Biochemist: The target is a DUF4262 domain-containing protein from Amycolatopsis: MCFECENRDRPGYVKRLRAGVADRGWLVQGVAAAGPYPPWAYTIGLSGYGLPELVVTGLPALAAGSLLNTLAARSLHGPPFSAGDRVPLREGPLVEVVELAEPSAHLHFAVALYGPEIRALQAVHADAQGRWPWSSDFRDGEGGQPVLGVRRVR

The starting minibinder is: NSIYANIKVPKWKPDMDIDKVADDTIDDIKDFLKENGIDLDEVKDTLKKVLKEFLLFMSKGGLTGMLLRIPGKSGKIQEFSLEEKDEDDN

The two are predicted to dock like this:
Amino acid sequence: MCFECENRDRPGYVKRLRAGVADRGWLVQGVAAAGPYPPWAYTIGLSGYGLPELVVTGLPALAAGSLLNTLAARSLHGPPFSAGDRVPLREGPLVEVVELAEPSAHLHFAVALYGPEIRALQAVHADAQGRWPWSSDFRDGEGGQPVLGVRRVR
Amino acid sequence: NSIYANIKVPKWKPDMDIDKVADDTIDDIKDFLKENGIDLDEVKDTLKKVLKEFLLFMSKGGLTGMLLRIPGKSGKIQEFSLEEKDEDDN
């Protein structure tokens, strides 16, 4: 059923991530909520296609995985996303794209595969009432979606 | 300085008791955690919650892995990575 945990198996995990990317094209790495920090997730593998990795914060892991897989597929099969883009989704929240300021500070396993020079875009999502995290009324004032870059304003 | 543990989680099955599988997974590794200075009472509730979330995500085919980072009493970060057990390795 369960197997022995090893304190040194981080390189083994990275090796398995690399194999998984080769098999599947990209993977989604979740990061569970920790204390005051909301859950978040990011892709690993889009860098191999010359594309930015994709990030979401402040969504439960099921919703985060669904959103990132949808956006990753679009990134591969359509025009590349740019900071400031508003992305309509058939099923899912409204999204505005924000480029991460320091991807290597956050996406540690993507950096392990591709080095510190990766690019990353955050899919910033609106709440159910169409409000954005840069508005004080986001989620009725509860917040919970850190924005990891500077919003591009035209 | 950090403590790292990788946990191979059983593949999700339609008849699986997710709560029991999470408990069994923790039971299987708790001696290893204690040997490495990890206080199980400090982490077990959070770890169980994350294991159950990961099992549910596997059922939907959306996530490949899950990372959990918990500050320890010594100031060291306790990092857990969860991934699906590879049946081909058996």

Structural biologist: Every structure and outcome here reflects a computed view of the interface, not a laboratory measurement.

Biochemist: Binder Tyr4 rests on target Asp9 and Arg10, and binder Met66 on target Gly30, Val31 and Ala32. Suppose Tyr4→Glu and Met66→Trp are introduced. What happens to binding?

Structural biologist: It probably weakens, so the starting design remains the parent. No reliable bound arrangement emerges to show which edit is responsible.

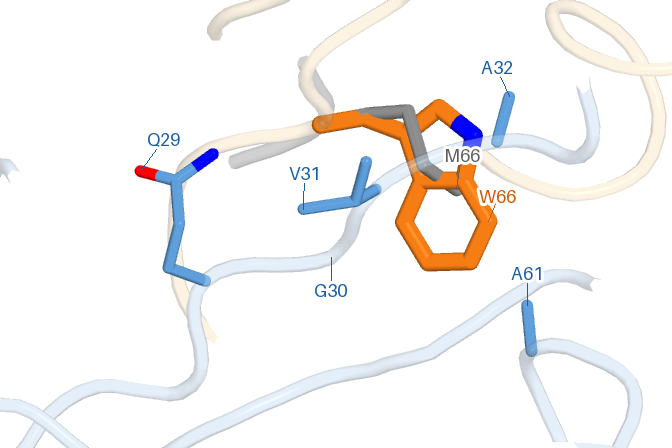
Met66→Trp, with the old side chain gray, the new one orange, and target Gly30, Val31 and Ala32 blue. Throughout, dashed lines are the polar contacts of just the one model drawn; some don't hold up in repeat predictions, and the text doesn't count them.

Biochemist: Binder Asn6 touches target Asp9, and binder Lys60 touches target Leu62. Would you expect Asn6→Lys with Lys60→Gln to loosen the hold?

Structural biologist: Yes, the predicted hold loosens greatly, and the parent stays. The binder cannot be placed with confidence, leaving the cause unclear.

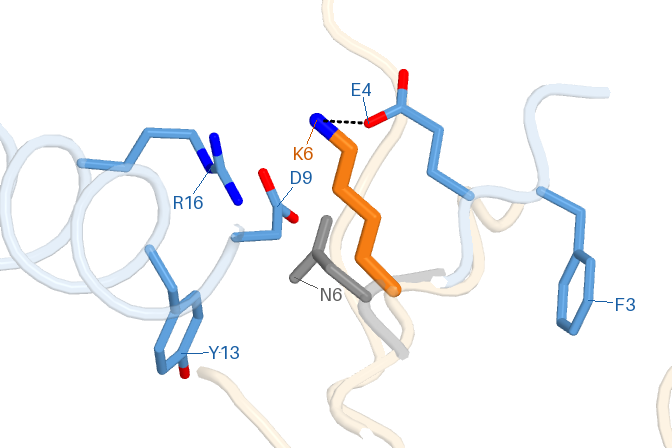
Asn6→Lys, shown with target Asp9, Tyr13 and Arg16.

Biochemist: Binder Phe57, in helix 2, lies against target Ala61 and Leu62, while the backbone of binder loop residue Gly62 hydrogen-bonds to target Asn69. Does a variant with Phe57→Val and Gly62→Leu hold on as well?

Structural biologist: Yes, and far better in the prediction, making it the new parent. The binder shifts, with Val57 keeping the same partners. Its Leu62 retains the hydrogen bond and now covers target Leu62, Gly65 and Ser66. Burying that helix surface plausibly helps, though the smaller valine may contribute too.

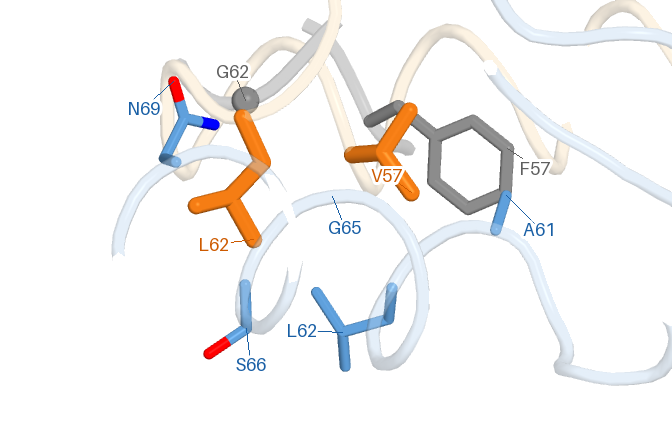
Phe57→Val and Gly62→Leu, with target Ala61, Leu62, Gly65, Ser66 and Asn69.

Biochemist: Binder Glu53 meets target Ala61, and binder Arg69 grazes target Phe3 and Ala34. Is Glu53→Trp with Arg69→Met harmful or helpful?

Structural biologist: Harmful to predicted binding, so neither is kept. Binder Trp53 finds no lasting partner, and Met69 only brushes target Ala34. Losing the contact with target Ala61 may outweigh gains elsewhere.

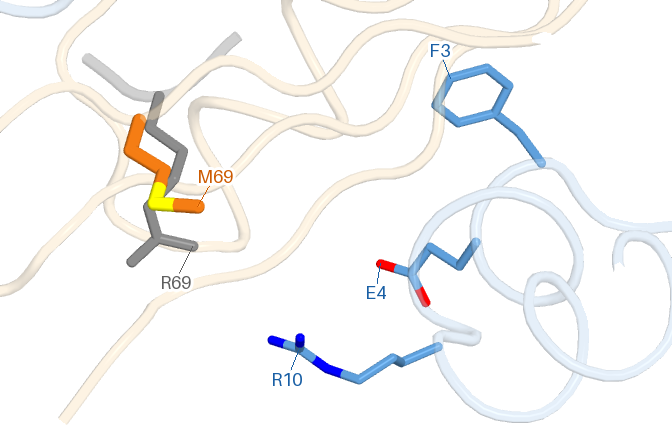
Arg69→Met, with target Phe3, Glu4 and Arg10.

Biochemist: On the binder's strands, Tyr4 touches target Asn7, Asp9 and Arg10, Leu68 touches target Ala32, and Ser81 touches target Tyr13. What would Tyr4→Phe, Leu68→Ala and Ser81→Asn do?

Structural biologist: Binding would probably weaken sharply, so the parent stands. There is no dependable pose to explain why.

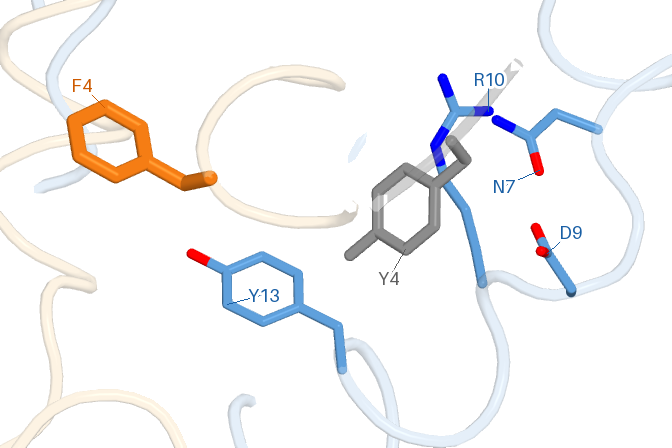
Tyr4→Phe laid onto the parent's pose, with target Asn7, Asp9, Arg10 and Tyr13.

Biochemist: Binder Leu62 covers that target helix, and its neighbor Leu63 touches target Val28 and Ala61. Would Leu62→Asp with Leu63→Met loosen the hold?

Structural biologist: No, the modelled hold is about unchanged, and the parent stays. Binder Asp62 keeps the backbone bond but lies against only target Gly65, while binder Met63 adds target Gly30. The loss and gain may cancel.

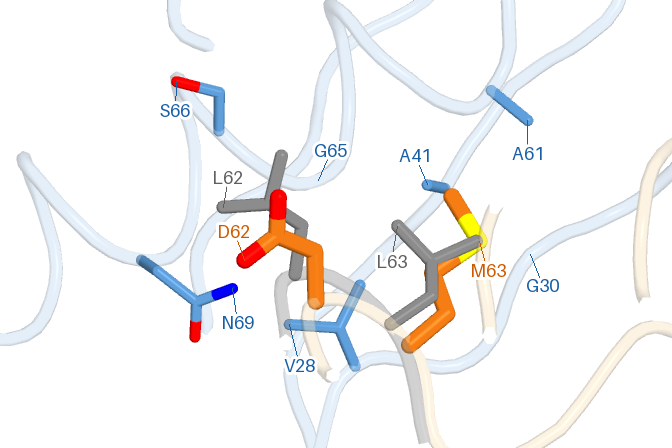
Leu62→Asp and Leu63→Met, with target Val28, Gly30, Ala61, Gly65 and Asn69.

Biochemist: Binder Leu51, in helix 2, has no regular target partner. With Leu51→Ile and that same Leu63→Met, does the variant hold on as well?

Structural biologist: Yes, it is predicted to hold better, and becomes the parent. Binder Ile51 still has no partner, while Met63 spans target Val28, Gly30 and Ala61. Flexible methionine may fit better between the target's strand and helix, but neither edit appears alone.

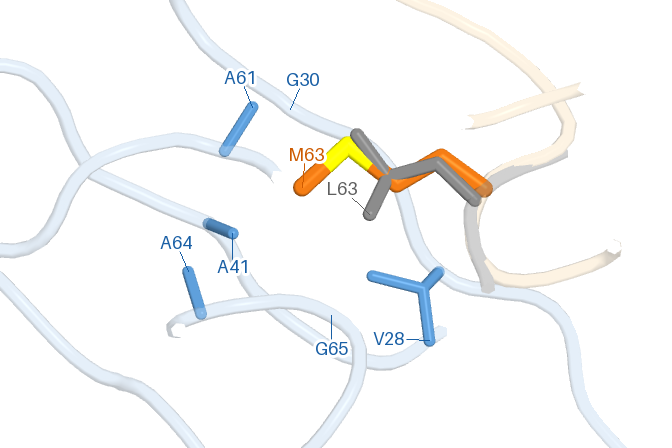
Leu63→Met, with target Val28, Gly30 and Ala61.

Biochemist: Binder Thr64 touches target Leu27, and binder Thr64 and Gly65 pair backbones with target Val28 and Gly30. Should Thr64→Tyr with Gly65→Ser be avoided?

Structural biologist: Not necessarily; the pair is predicted to be neutral, though it isn't kept. Binder Tyr64 adds target Leu17, and binder Ser65 hydrogen-bonds to target Tyr13 and Gln29. The backbone pairing survives and may matter more than these additions.

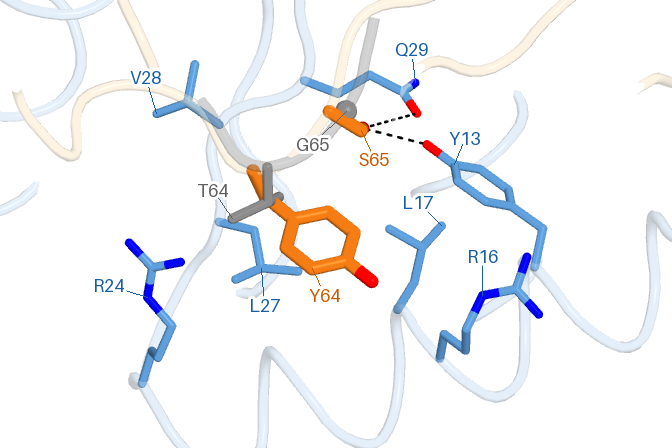
Thr64→Tyr and Gly65→Ser, with target Tyr13, Leu17, Leu27 and Gln29.

Biochemist: Binder Thr64 still sits on target Leu27, binder Gly72 has no stable contact, and binder Ser81 now skims target Tyr13 and Phe109. Are Thr64→Asp, Gly72→Leu and Ser81→Asn harmful or helpful?

Structural biologist: Helpful to computed binding, and all three carry forward. Binder Asp64 forms a salt bridge with target Arg24. Binder Asn81 settles against target Tyr13 and Phe109 and hydrogen-bonds to target Gln29, while binder Leu72 finds no partner. The polar contacts may help, but the credit cannot be divided.

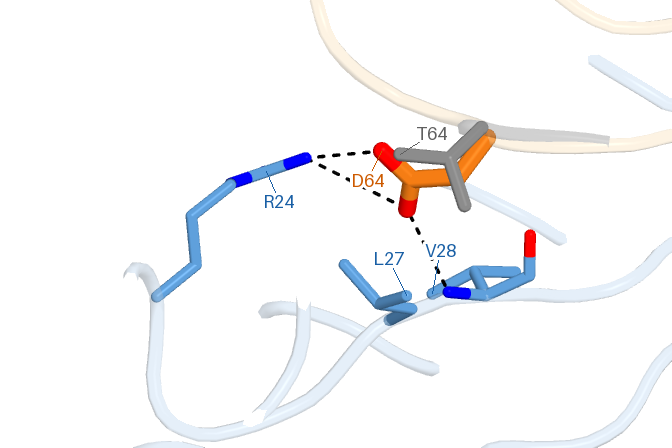
Thr64→Asp, with target Arg24, Leu27 and Val28.

Biochemist: Binder Tyr4 now touches target Arg10 and Phe109, and binder Asp64 has that salt bridge. Suppose Tyr4→Phe and Asp64→Ala are introduced. What happens?

Structural biologist: Probably little change, so the parent stays. Binder Phe4 keeps both partners, and Ala64 loses the salt bridge but retains backbone pairing. Neither the hydroxyl nor the charge seems essential.

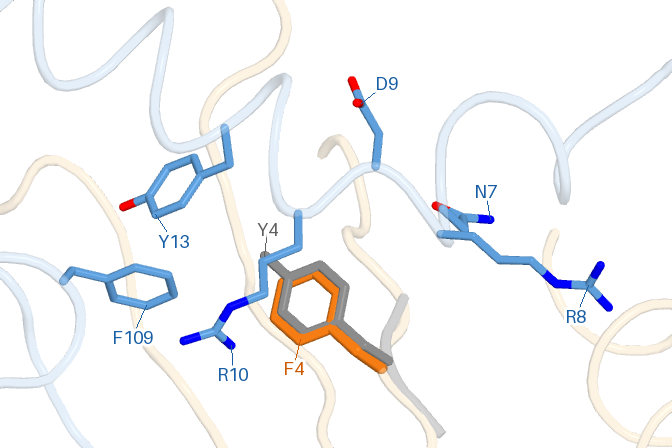
Tyr4→Phe, with target Arg10 and Phe109.

Biochemist: Binder Glu35 sits near the like-charged target Glu4, and binder Leu68 against target Ala32. Would Glu35→Ala with Leu68→Val loosen the hold?

Structural biologist: No, the expected hold is much the same, and neither is kept. The repulsion disappears, and valine still reaches target Ala32. Since binder Phe4 and Asn81 are tolerated in other variants, the shorter Ala68 becomes a suspect in the earlier sharp drop, though the parents differ.

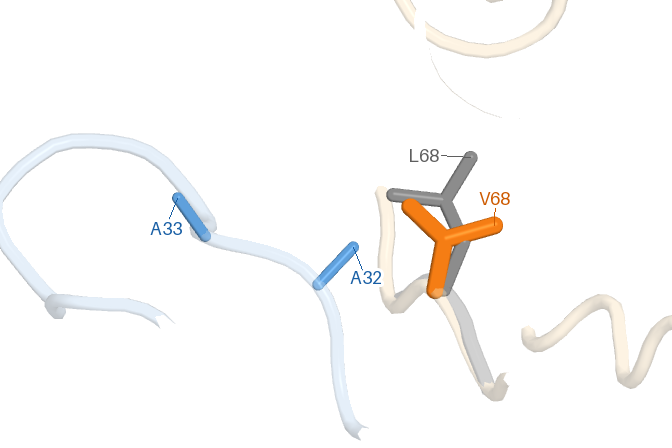
Leu68→Val, with target Ala32 and Ala33.

Biochemist: Binder Leu67 pairs backbones with target Gly30 and Ala32, and binder Arg69 grazes target Ala34 and His108. Does a variant with Leu67→Tyr and Arg69→His hold on as well?

Structural biologist: No, far less well by prediction, so it is dropped. Binder Tyr67 keeps the pairing and touches target Phe109, which binder Tyr4 and Asn81 both lose. Binder His69 only skims target Ala34. The tyrosine ring may displace its neighbors.

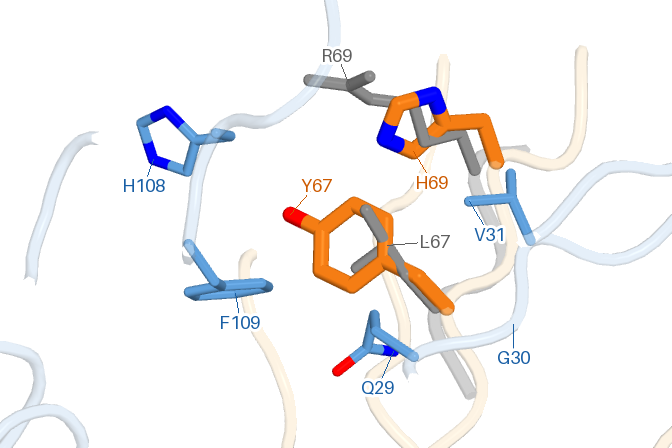
Leu67→Tyr and Arg69→His, with target Gly30, His108 and Phe109.

Biochemist: Binder Ile29 touches target Phe3, binder Leu67 pairs with the target strand, and binder Asn81 meets target Tyr13, Gln29 and Phe109. Should Ile29→Val, Leu67→Phe and Asn81→Asp be avoided?

Structural biologist: As a set, yes; predicted binding drops steeply, and the parent stays. The binder shifts, its Phe67 meets target Tyr13 and Gln29, and its Val29, Asp81, Tyr4 and Leu68 lose contacts. Ring bulk, the new charge or the shorter valine could each contribute.

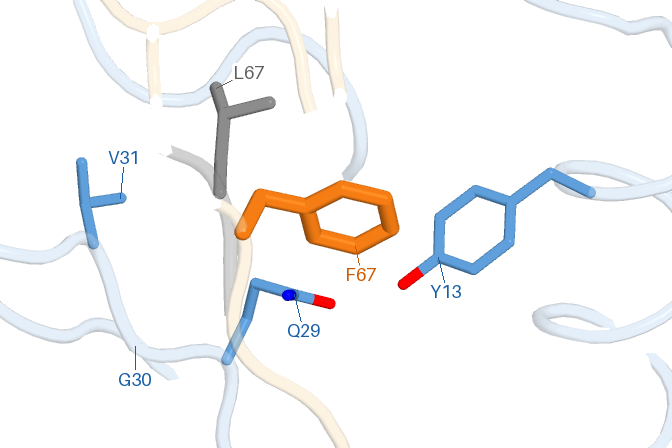
Leu67→Phe, with target Tyr13, Gln29 and Gly30.

Biochemist: Binder Met66 rests on target Ala32, and binder Arg69 lies at the interface's fringe. Is Met66→Leu with Arg69→Asn harmful or helpful?

Structural biologist: Neither; it is modelled as roughly neutral and isn't kept. Binder Leu66 covers target Gly30 through Ala32, while binder Asn69 brushes target Val31 and Ala34. The arginine appears dispensable.

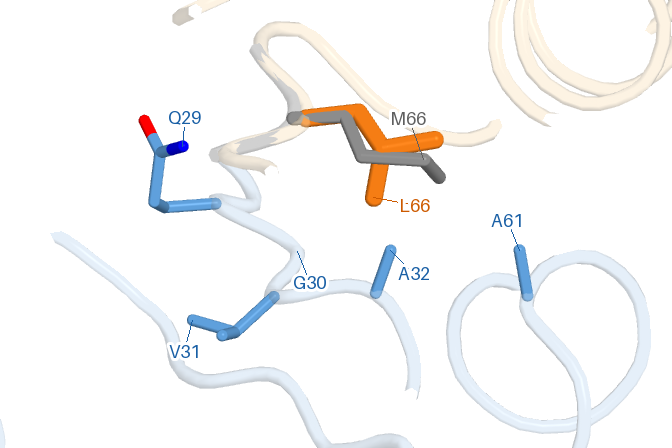
Met66→Leu, with target Gly30, Val31 and Ala32.

Biochemist: Binder Phe32, in helix 1, touches target Phe3, and binder Asn81 bonds to target Gln29 beside the aromatic rings. What would Phe32→Tyr with Asn81→Asp do?

Structural biologist: Binding would likely weaken greatly, so the parent stands. In a shifted pose, binder Tyr32 meets target Glu6, and binder Asp81 trades its position's former contacts for a salt bridge with target Arg16. Both Asp81 variants shift and fare badly, suggesting that this site prefers a neutral side chain.

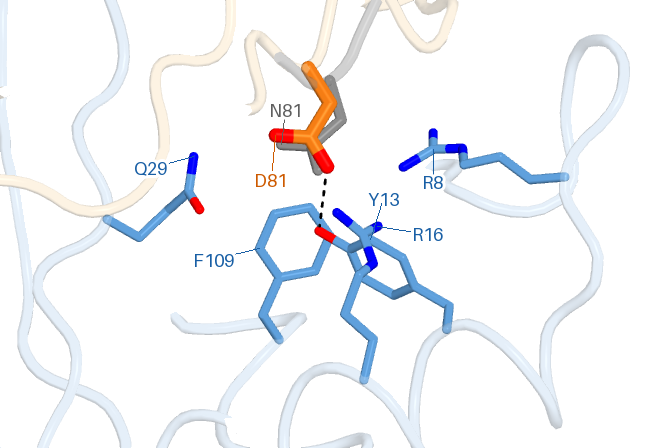
Asn81→Asp, with target Tyr13, Arg16, Gln29 and Phe109.

Biochemist: Binder Val50 touches target Ala32, and binder Asp89 lies near the like-charged target Glu6. Would Val50→Ala with Asp89→Ala loosen the hold?

Structural biologist: No, the predicted hold is about the same, and the parent stays. Neither alanine keeps a target contact. Both positions may be minor, or relieved repulsion may offset lost packing.

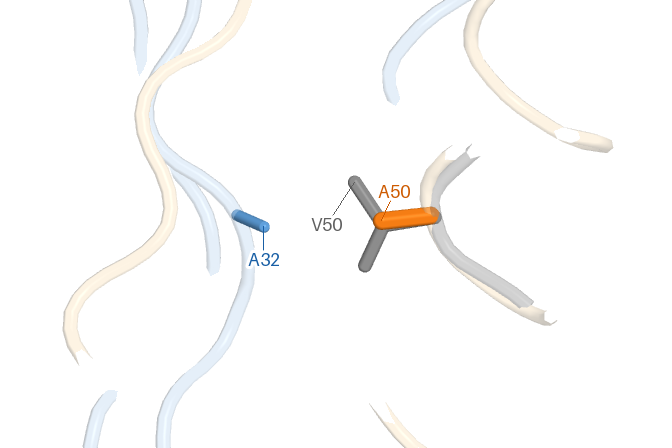
Val50→Ala, with target Ala32.

Biochemist: Binder Phe32 touches target Phe3, and binder Glu35 is near target Glu4. With Phe32→Thr and Glu35→Gln, does the variant hold on as well?

Structural biologist: Yes, about as well in the prediction, and neither is kept. Binder Gln35 has no lasting contact, and Thr32 only grazes target Phe3. Binder Ala5 now meets that ring, perhaps compensating.

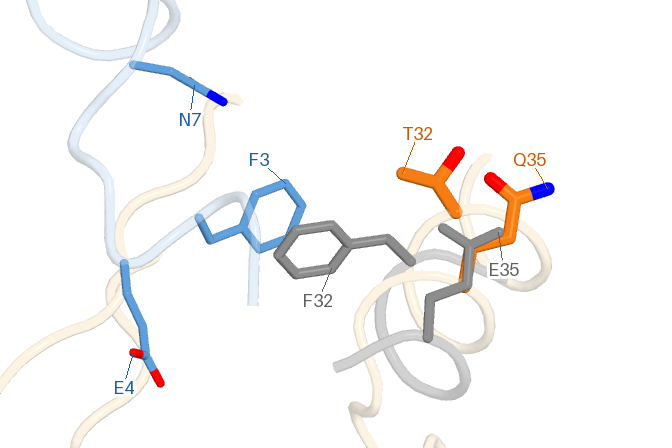
Phe32→Thr and Glu35→Gln, with target Phe3, Glu4 and Asn7.

Biochemist: Which design ranks best overall?

Structural biologist: The current parent, predicted to bind far better than the start. It carries Leu51→Ile, Phe57→Val, Gly62→Leu, Leu63→Met, Thr64→Asp, Gly72→Leu and Ser81→Asn: NSIYANIKVPKWKPDMDIDKVADDTIDDIKDFLKENGIDLDEVKDTLKKVIKEFLLVMSKGLMDGMLLRIPLKSGKIQEFNLEEKDEDDN

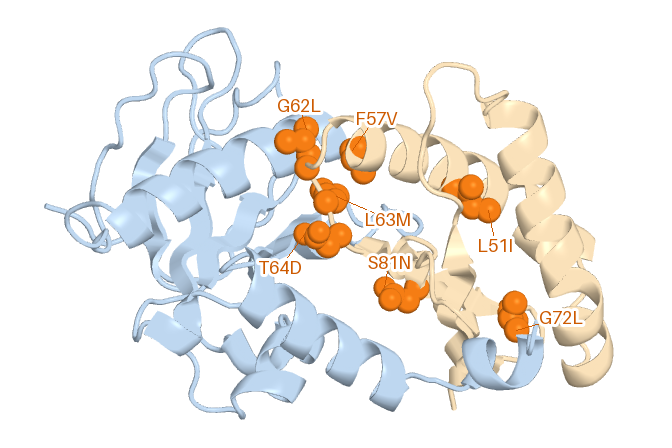
The final complex, with the target pale blue, the binder pale orange, and side chains that differ from the start as orange spheres.

Biochemist: What does this target want from a binder?

Structural biologist: The predictions favor backbone pairing of binder residues 64, 65 and 67 with target Val28, Gly30 and Ala32. Position 64 accepts varied side chains, while the binder's strand suits moderate hydrophobic ones: methionine or leucine at 66, leucine at 67, and leucine or valine at 68.

They also favor binder Val57, Leu62 and Met63 against the target helix around Ala61, an aromatic ring at binder position 4 beside target Arg10 and Phe109, and a neutral amide at binder position 81 meeting target Tyr13, Gln29 and Phe109.

They argue most against aromatic rings at binder position 67 and aspartate at 81. Tryptophan at 53 or 66, glutamate at 4, alanine at 68, and Lys6 with Gln60 are also suspect. Every variant combines edits, so each single-position preference remains an inference.